The target is the putative transcriptional regulator ArsR from Alphaproteobacteria, possibly just one domain of it: MTARPLTRPAAERLADRLRPLAQPQRLMILSLLLAGEHTVGEIETRTGIGQPALSQQLAELRRSGLVTTRRAARQVHYRIADTAGLRQTRAILTLFGDDAPQIRAEAPADPVPATPSPATPSRAAPPPDGAARFVHILAPGT

The starting design is a 67-residue minibinder: QEFDWDEMEREAERFVRAGMSPEEAARIAVEKYARKYGIVSRRELKAAYNELYALVYEKYEEYRRRQ

The two are predicted to dock like this:
Amino acid sequence: MTARPLTRPAAERLADRLRPLAQPQRLMILSLLLAGEHTVGEIETRTGIGQPALSQQLAELRRSGLVTTRRAARQVHYRIADTAGLRQTRAILTLFGDDAPQIRAEAPADPVPATPSPATPSRAAPPPDGAARFVHILAPGT
Amino acid sequence: QEFDWDEMEREAERFVRAGMSPEEAARIAVEKYARKYGIVSRRELKAAYNELYALVYEKYEEYRRRQ
């Protein structure tokens, strides 16, 4: 193995994998699915994304391999497809948010997204390795 | 008694392949199978439509891209 820049085809593949994630509604859906699987109706209720946009975003997430479905009884449950998708989703959601995830400042009941005011380590932090987050997104480790 | 997502999806996909929009295909399929399974609640109908539309929309996009 030699150290050299990415080839153009490899760089294009990476850009193509990142491009679908640069969509606000997909990020909203993915952030919800980090907590577990949900039906389309639950996603609609929790994110506020209505049809047809919701279905368009779910189809793109499935085509990209980030999300899969499970059918049970009268419901179809969407979830992040695998452990790699979970890591990628966490990495993207924290890529620029080390200092400012939107959180409620006065919601003490449950652990919530971090409050901007006291971004201290007292909260359960996302995966702690900041450098690993960038590497994880671009190169899962060779 | 069993609610068969696969049967409902196949019916809606048949309509999409015949040129119907994913929206109308999902609506008609949900209405047909809602009567079969005794679903009369507006909330349940809306939920079934939302879930079926998402599945049908993906099939429609695959079909359209291959044309």
């Amino acid at each position: 193995m030699t150290a050299r820049p990415l080839t153009r085809p490899a760089a294009e593949r990476l850009a193509d994998r990142l491009r679908p994630l640069a969509q606000p509604q997909r990020l909203m859906i993915l952030s919800l699915l980090l907590a577990g699987e949900h039906t389309v109706g639950e996603i609609e209720t929790r994110t506020g994304i209505g049809q047809p946009a919701l279905s368009q975003q779910l189809a793109e997430l499935r085509r990209s391999g980030l999300v899969t479905t499970r059918r049970a009884a009268r419901q179809v449950h969407y979830r992040i497809a695998d452990t790699a998708g979970l890591r990628q989703t966490r990495a993207i959601l924290t890529l620029f948010g080390d200092d400012a995830p939107q959180i409620r400042a006065e919601a003490p009941a449950d652990p919530v997204p971090a409050t901007p005011s006291p971004a201290t380590p007292s909260r359960a932090a996302p995966p702690p390795d900041g450098a690993a987050r960038f590497v994880h997104i671009l190169a899962p480790g060779t | 008694q069993e609610f068969d997502w696969d049967e409902m999806e196949r019916e809606a996909e048949r309509f999409v392949r015949a040129g119907m929009s994913p929206e109308e295909a999902a609506r008609i399929a949900v209405e047909k199978y809602a009567r079969k399974y005794g679903i009369v609640s507006r909330r349940e109908l809306k939920a079934a439509y939302n879930e079926l539309y998402a599945l049908v929309y993906e099939k429609y996009e695959e079909y359209r891209r291959r044309q």

The target site spans helical residues from Val40 to Arg63, strands and a loop from Arg71 to Tyr78, and a stretch from Ala131 to Leu138. All structures and outcomes here are computed, and no binding was measured. Each round mutates the incumbent, the best design so far. Mutations always refer to the binder.

Round 1. Binder loop residue Glu2 has no assignable contacts, since the starting design cannot be placed reliably. How does E2D rate for binding?

Result: Beneficial, by prediction, and E2D is kept. Asp2 rests against target Ala73. The shorter acid may fit this loop better.

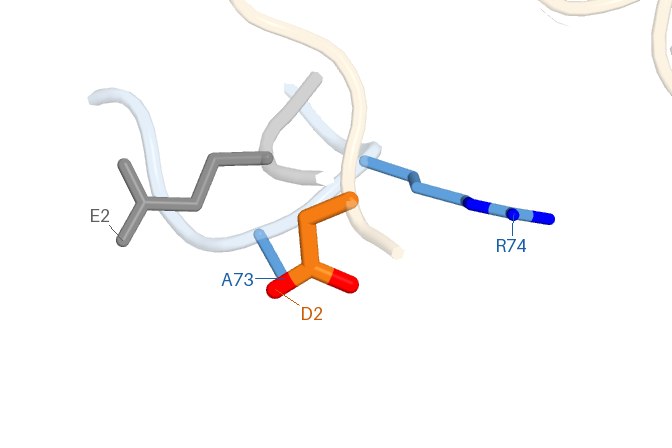
E2D near target Ala73 and Arg74, with the old side chain gray, the new one orange and target residues blue. In every panel, a dashed line is a polar contact in that particular model; only those that persist from model to model count as bonds in the text.

Round 2. In the binder's opening loop, Gln1 makes a backbone hydrogen bond to target Arg74, and Asp2 touches target Ala73. Does Q1R+D2P help or harm?

Result: It harms predicted binding and is dropped. The pose becomes uncertain. Arginine might repel target Arg74, or proline might constrain the loop, but the two effects cannot be separated.

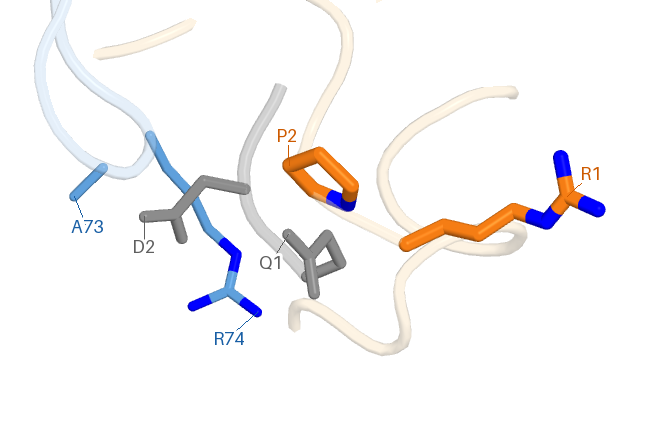
Q1R+D2P near target Ala73 and Arg74.

Round 3. Binder Glu61, in helix 3, only grazes target Arg63. What's the likely effect of E61G?

Result: Likely a loss in binding, so Glu61 stays. No dependable pose emerges. Glycine may loosen the helix, and it removes a charge that complements the arginine.

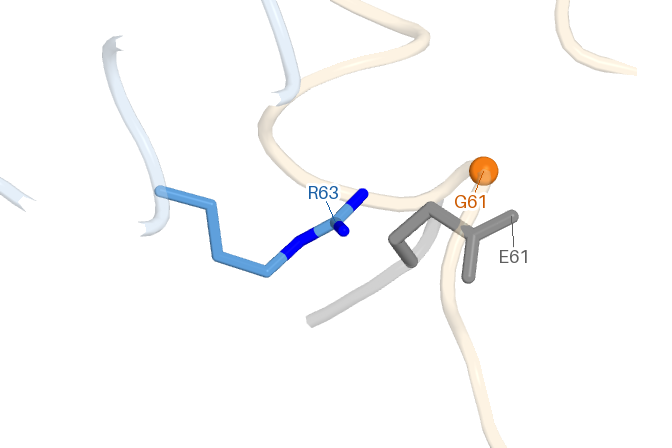
E61G near target Arg63.

Round 4. Binder Glu44, in helix 3, forms a salt bridge with target Arg74. How does E44T rate?

Result: Very harmful, most likely, and it is discarded. The binder has no clear placement. Threonine is short and neutral, so it presumably cannot replace the charge pair.

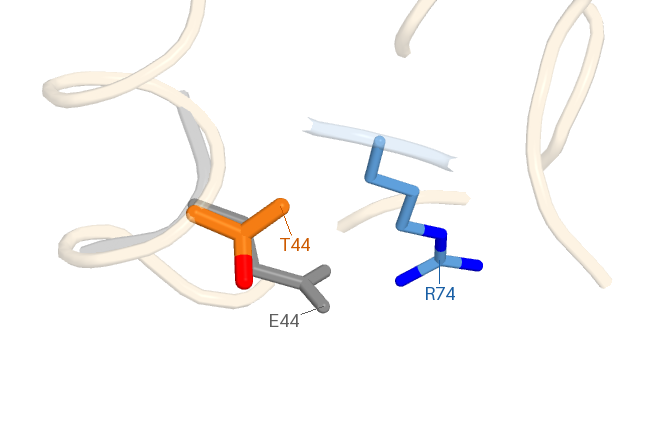
E44T near target Arg74.

Round 5. Binder loop residue Phe3 lies against target Arg74. Does F3D help or harm?

Result: It harms predicted binding, and Phe3 stays. The pose is unresolved. An acid looks a natural partner for arginine, but a ring's broad surface may matter more here.

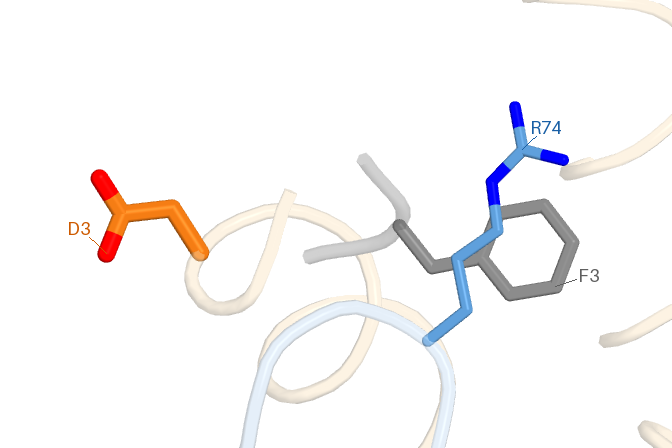
F3D near target Arg74.

Round 6. Binder Glu9, in helix 1, pairs with the charge of target Arg71, while binder Tyr57, in helix 3, leans on target Gln56. What's the likely effect of E9D+Y57D?

Result: Likely a large loss in binding, and neither is kept. The model cannot settle on a pose. Shorter reach at 9 or the missing ring at 57 could be responsible.

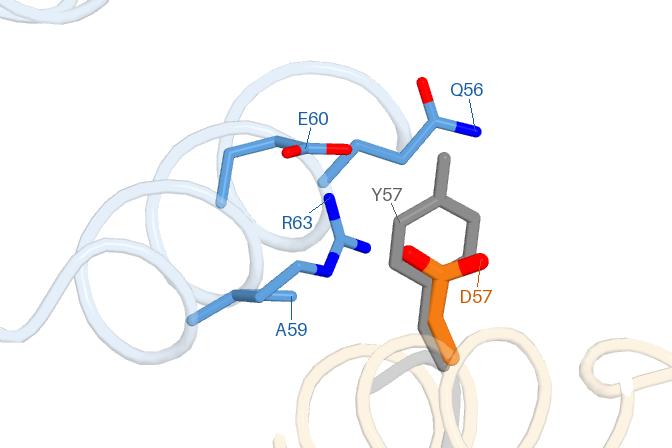
Y57D near target Gln56, Ala59, Glu60 and Arg63.

Round 7. Binder Asn50, in helix 3, touches target Gln51 and makes a backbone hydrogen bond to target Ser55. How does N50L rate?

Result: Beneficial, most likely, and N50L joins the incumbent. Leu50 packs against target Val40, Glu44 and Gln51, probably covering their nonpolar parts better than an amide can. As the pose shifts, binder Lys46 gains a salt bridge with target Glu44, and binder Tyr49 meets target Leu138.

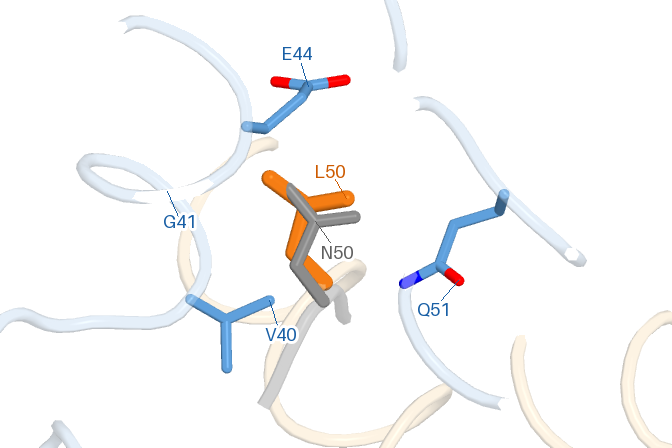
N50L near target Val40, Gly41, Glu44 and Gln51.

Round 8. Binder Phe3 now shares a backbone-to-backbone hydrogen bond with target Ala73 and still rests on target Arg74. Does F3Y help or harm?

Result: It helps predicted binding and is carried forward. Tyr3 keeps both interactions in a shifted pose. Preserving the ring fits round 5, though the contacts do not explain the gain.

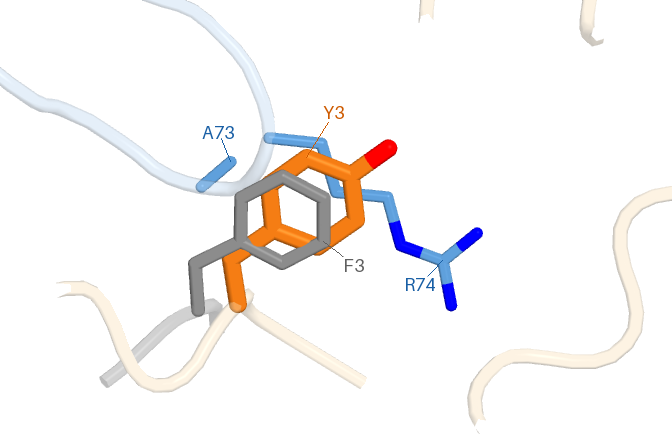
F3Y near target Ala73 and Arg74.

Round 9. Binder loop residue Ile39 brushes target Arg74, and binder Leu50 sits against target Val40, Glu44 and Gln51. What's the likely effect of I39L+L50F?

Result: Likely a large loss in binding, so both are dropped. Leu39 makes no lasting contact, and Phe50 moves to target Gln51 and Pro52, with a backbone hydrogen bond to target Ser55. New contacts appear elsewhere, including salt bridges to target Arg71 and Arg74, but binder Tyr37 loses target Arg74 and binder Lys46 loses its salt bridge. The ring may be too bulky, although I39L could share the blame.

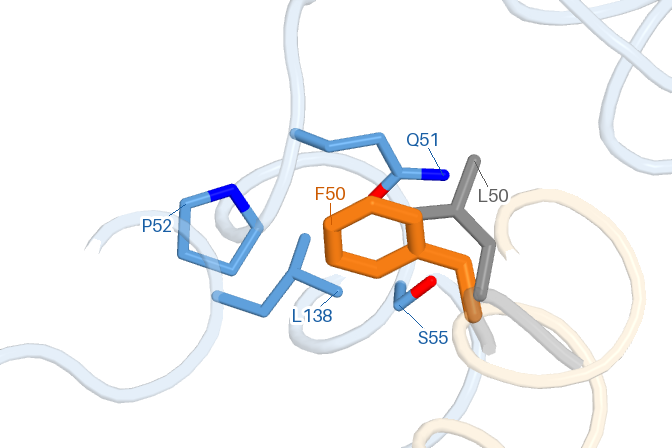
L50F near target Gln51, Pro52, Ser55 and Leu138.

Round 10. Binder Glu51, in helix 3, contacts target Val40 and Gln75 and hydrogen-bonds to the backbone of target Val76. How does E51N rate?

Result: Very harmful, by prediction, and Glu51 stays. Asn51 only packs against target Val76. In the shifted pose, binder Tyr37 loses its hydrogen bond to target Arg74, and binder Leu50 leaves target Glu44. Glutamate's length or charge seems to be needed.

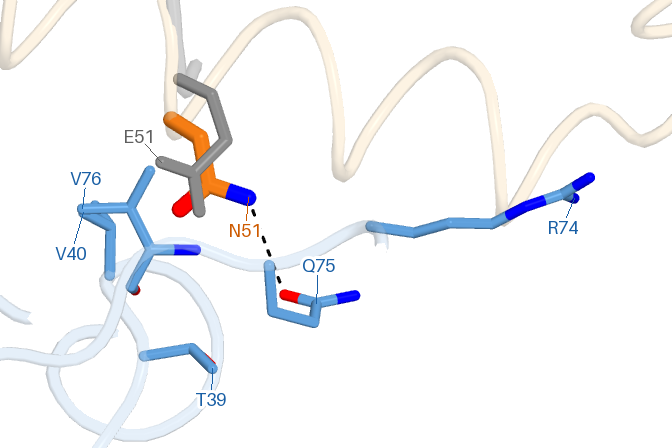
E51N near target Thr39, Val40, Arg74, Gln75 and Val76.

Round 11. Binder Tyr3 lies on target Arg74, its backbone bonded to that of target Ala73. Does Y3D help or harm?

Result: It harms predicted binding severely and is rejected. No reliable pose remains. As in round 5, aspartate appears a poor substitute for a ring.

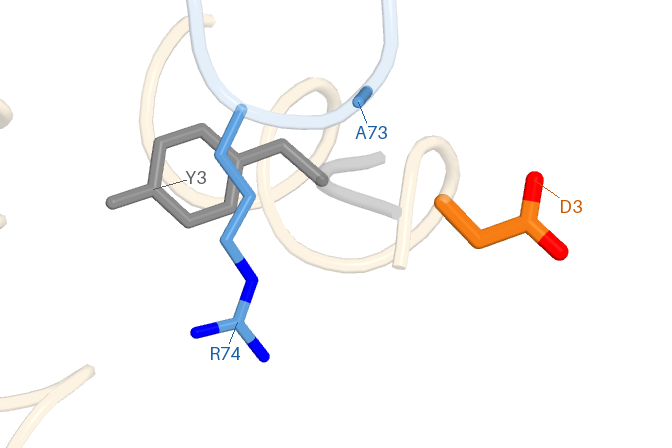
Y3D near target Ala73 and Arg74.

Round 12. Binder Trp5, in helix 1, nestles among target Arg71, Arg74, Gln75 and Val76, and hydrogen-bonds to the backbone of target Ala73. What's the likely effect of W5F?

Result: Likely a large loss in binding, so Trp5 stays. The placement becomes doubtful. Phenylalanine is smaller and lacks the indole NH, suggesting that being aromatic is not enough here.

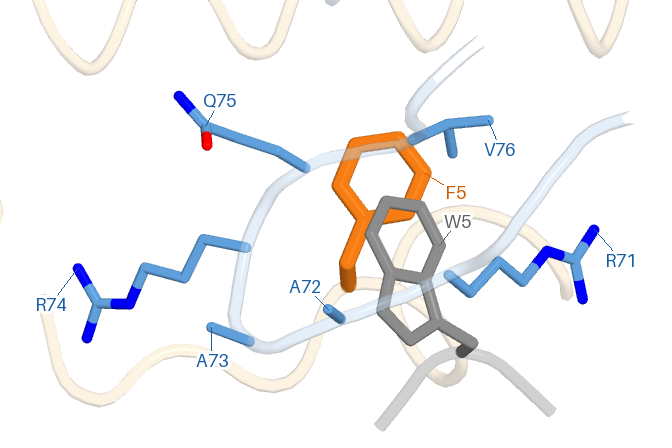
W5F near target residues Arg71 through Val76.

Round 13. Binder Leu55, in helix 3, makes only glancing contact with target Arg71. How does L55M rate?

Result: Beneficial, most likely, and L55M is adopted. Met55 is just as peripheral, and the pose shift costs binder Trp5 its hydrogen bond to target Ala73. The contacts leave this gain unexplained.

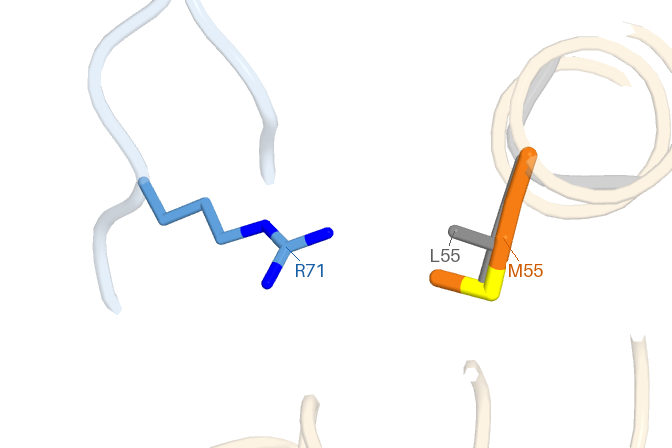
L55M near target Arg71.

Round 14. Binder Lys46, in helix 3, forms a salt bridge with target Glu44. Binder Glu51 touches target Val40, Gln75 and Val76, bonding to the last one's backbone. Does K46R+E51N help or harm?

Result: It harms predicted binding greatly, and both are discarded. Arg46 keeps the bridge and reaches target Leu138, while Asn51 touches target Val40 and Val76 and hydrogen-bonds to target Tyr78. Despite new polar contacts elsewhere, binder Tyr37 loses target Arg74 and binder Tyr57 loses target Ser55. E51N is the likelier cause, given round 10, while K46R is untested alone.

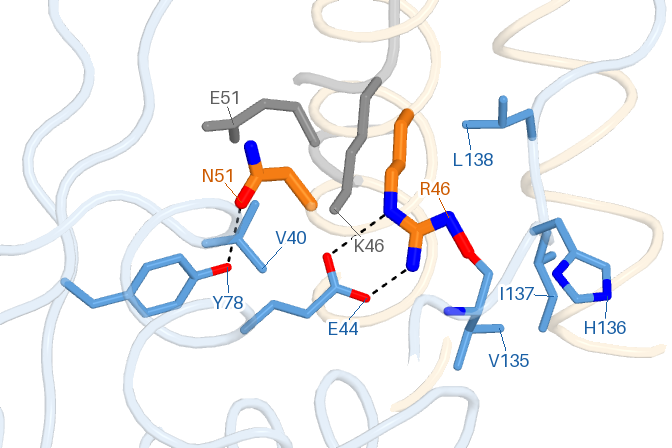
K46R+E51N near target Val40, Glu44, Tyr78 and Val135 through Leu138.

Round 15. Binder Gln1 makes a backbone hydrogen bond to target Arg74. What's the likely effect of Q1M?

Result: Likely a loss in binding, so Gln1 stays. The pose shifts but Met1 keeps the bond, so the contacts offer no clear reason.

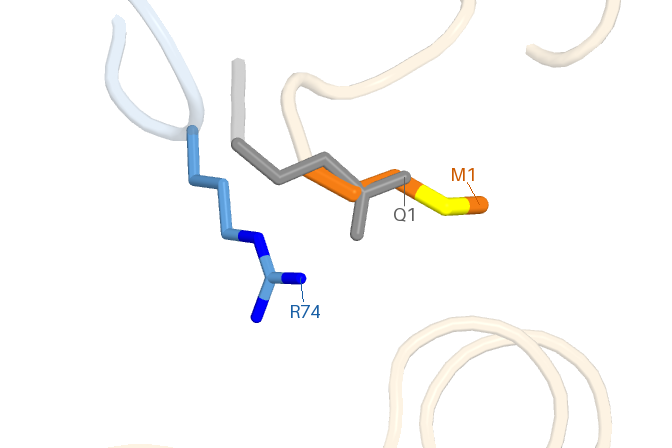
Q1M near target Arg74.

Round 16. Binder Ala54, in helix 3, lightly touches target Val40, Ser55 and Tyr78. How does A54F rate?

Result: Very harmful, most likely, and the incumbent stands. The binder takes a different pose, with Phe54 against target Ala59, Arg62 and Arg63. Perhaps this version of the binder cannot seat the ring in its earlier orientation.

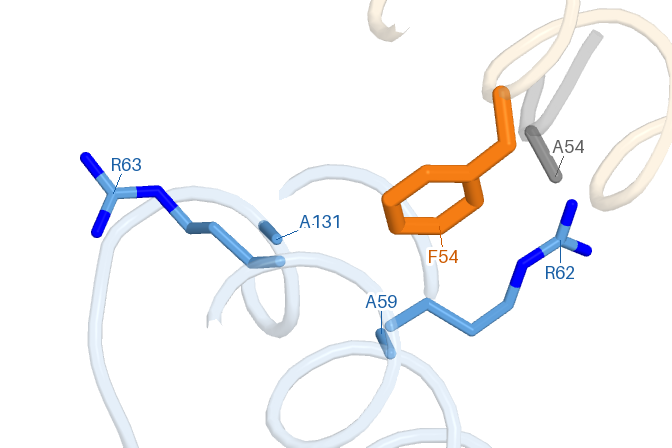
A54F near target Ala59, Arg62, Arg63 and Ala131.

Round 17. Binder Ala29, in helix 2, has no persistent target contact, and binder Ala54 still skims target Val40, Ser55 and Tyr78. Does A29L+A54F help or harm?

Result: The pair helps predicted binding, and both are kept. The pose merely shifts, and Phe54 settles among target Ser55, Leu58, Ala59, Arg62 and Tyr78. Binder Arg42 and Leu45 reach target Val135 and Leu138 respectively, and binder Trp5 regains its hydrogen bond. Binder Glu51 gives up target Gln75 and its bond to target Val76. Leu29 makes no steady contact, yet it is the only difference from round 16, so it may adjust the binder's own packing to accommodate the ring. It is untested alone.

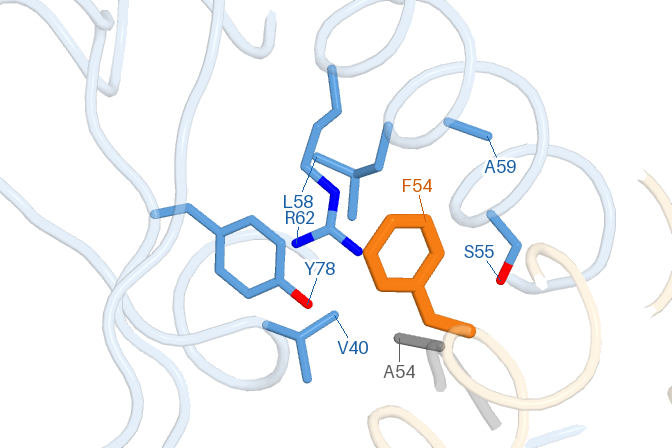
A54F near target Val40, Ser55, Leu58, Ala59, Arg62 and Tyr78.

The best design carries E2D+F3Y+A29L+N50L+A54F+L55M. It is predicted to bind far better than the start, with a confidently modelled interface: QDYDWDEMEREAERFVRAGMSPEEAARILVEKYARKYGIVSRRELKAAYLELYFMVYEKYEEYRRRQ

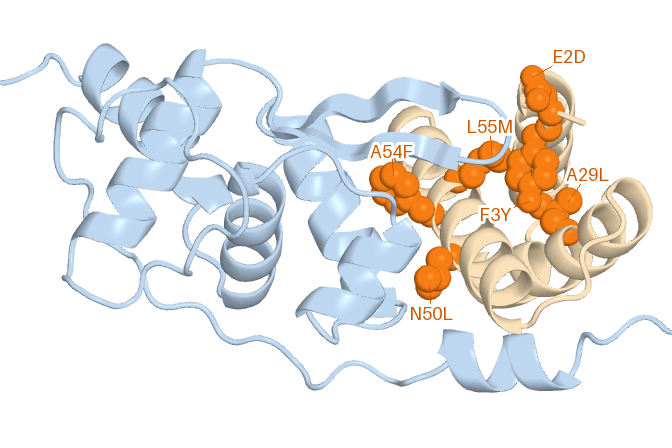
The final complex, with the target pale blue, the binder pale orange and side chains that differ from the start as orange spheres.

Around target Arg71 to Val76, the predictions favor a binder with Gln1, Asp2, an aromatic ring at 3 (preferably tyrosine) and tryptophan at 5. Binder glutamates at 9 and 44 pair with target Arg71 and Arg74, and binder Tyr37 also holds the latter.

Along binder helix 3, they favor leucine at 50 against target Val40, glutamate at 51, finally hydrogen-bonded to target Tyr78, and methionine at 55. Phenylalanine at 54 is favored when accompanied by leucine at 29. Binder Lys46 and Glu58 complement target Glu44 and Arg62, binder Tyr53 and Tyr57 cover the region around target Ser55, and binder Val30, Leu45 and Tyr49 meet the nonpolar patch from target Ala131 to Leu138.

The predictions argue against methionine at binder position 1, aspartate at 3, phenylalanine at 5, threonine at 44, asparagine at 51, glycine at 61, and Phe54 without its partner.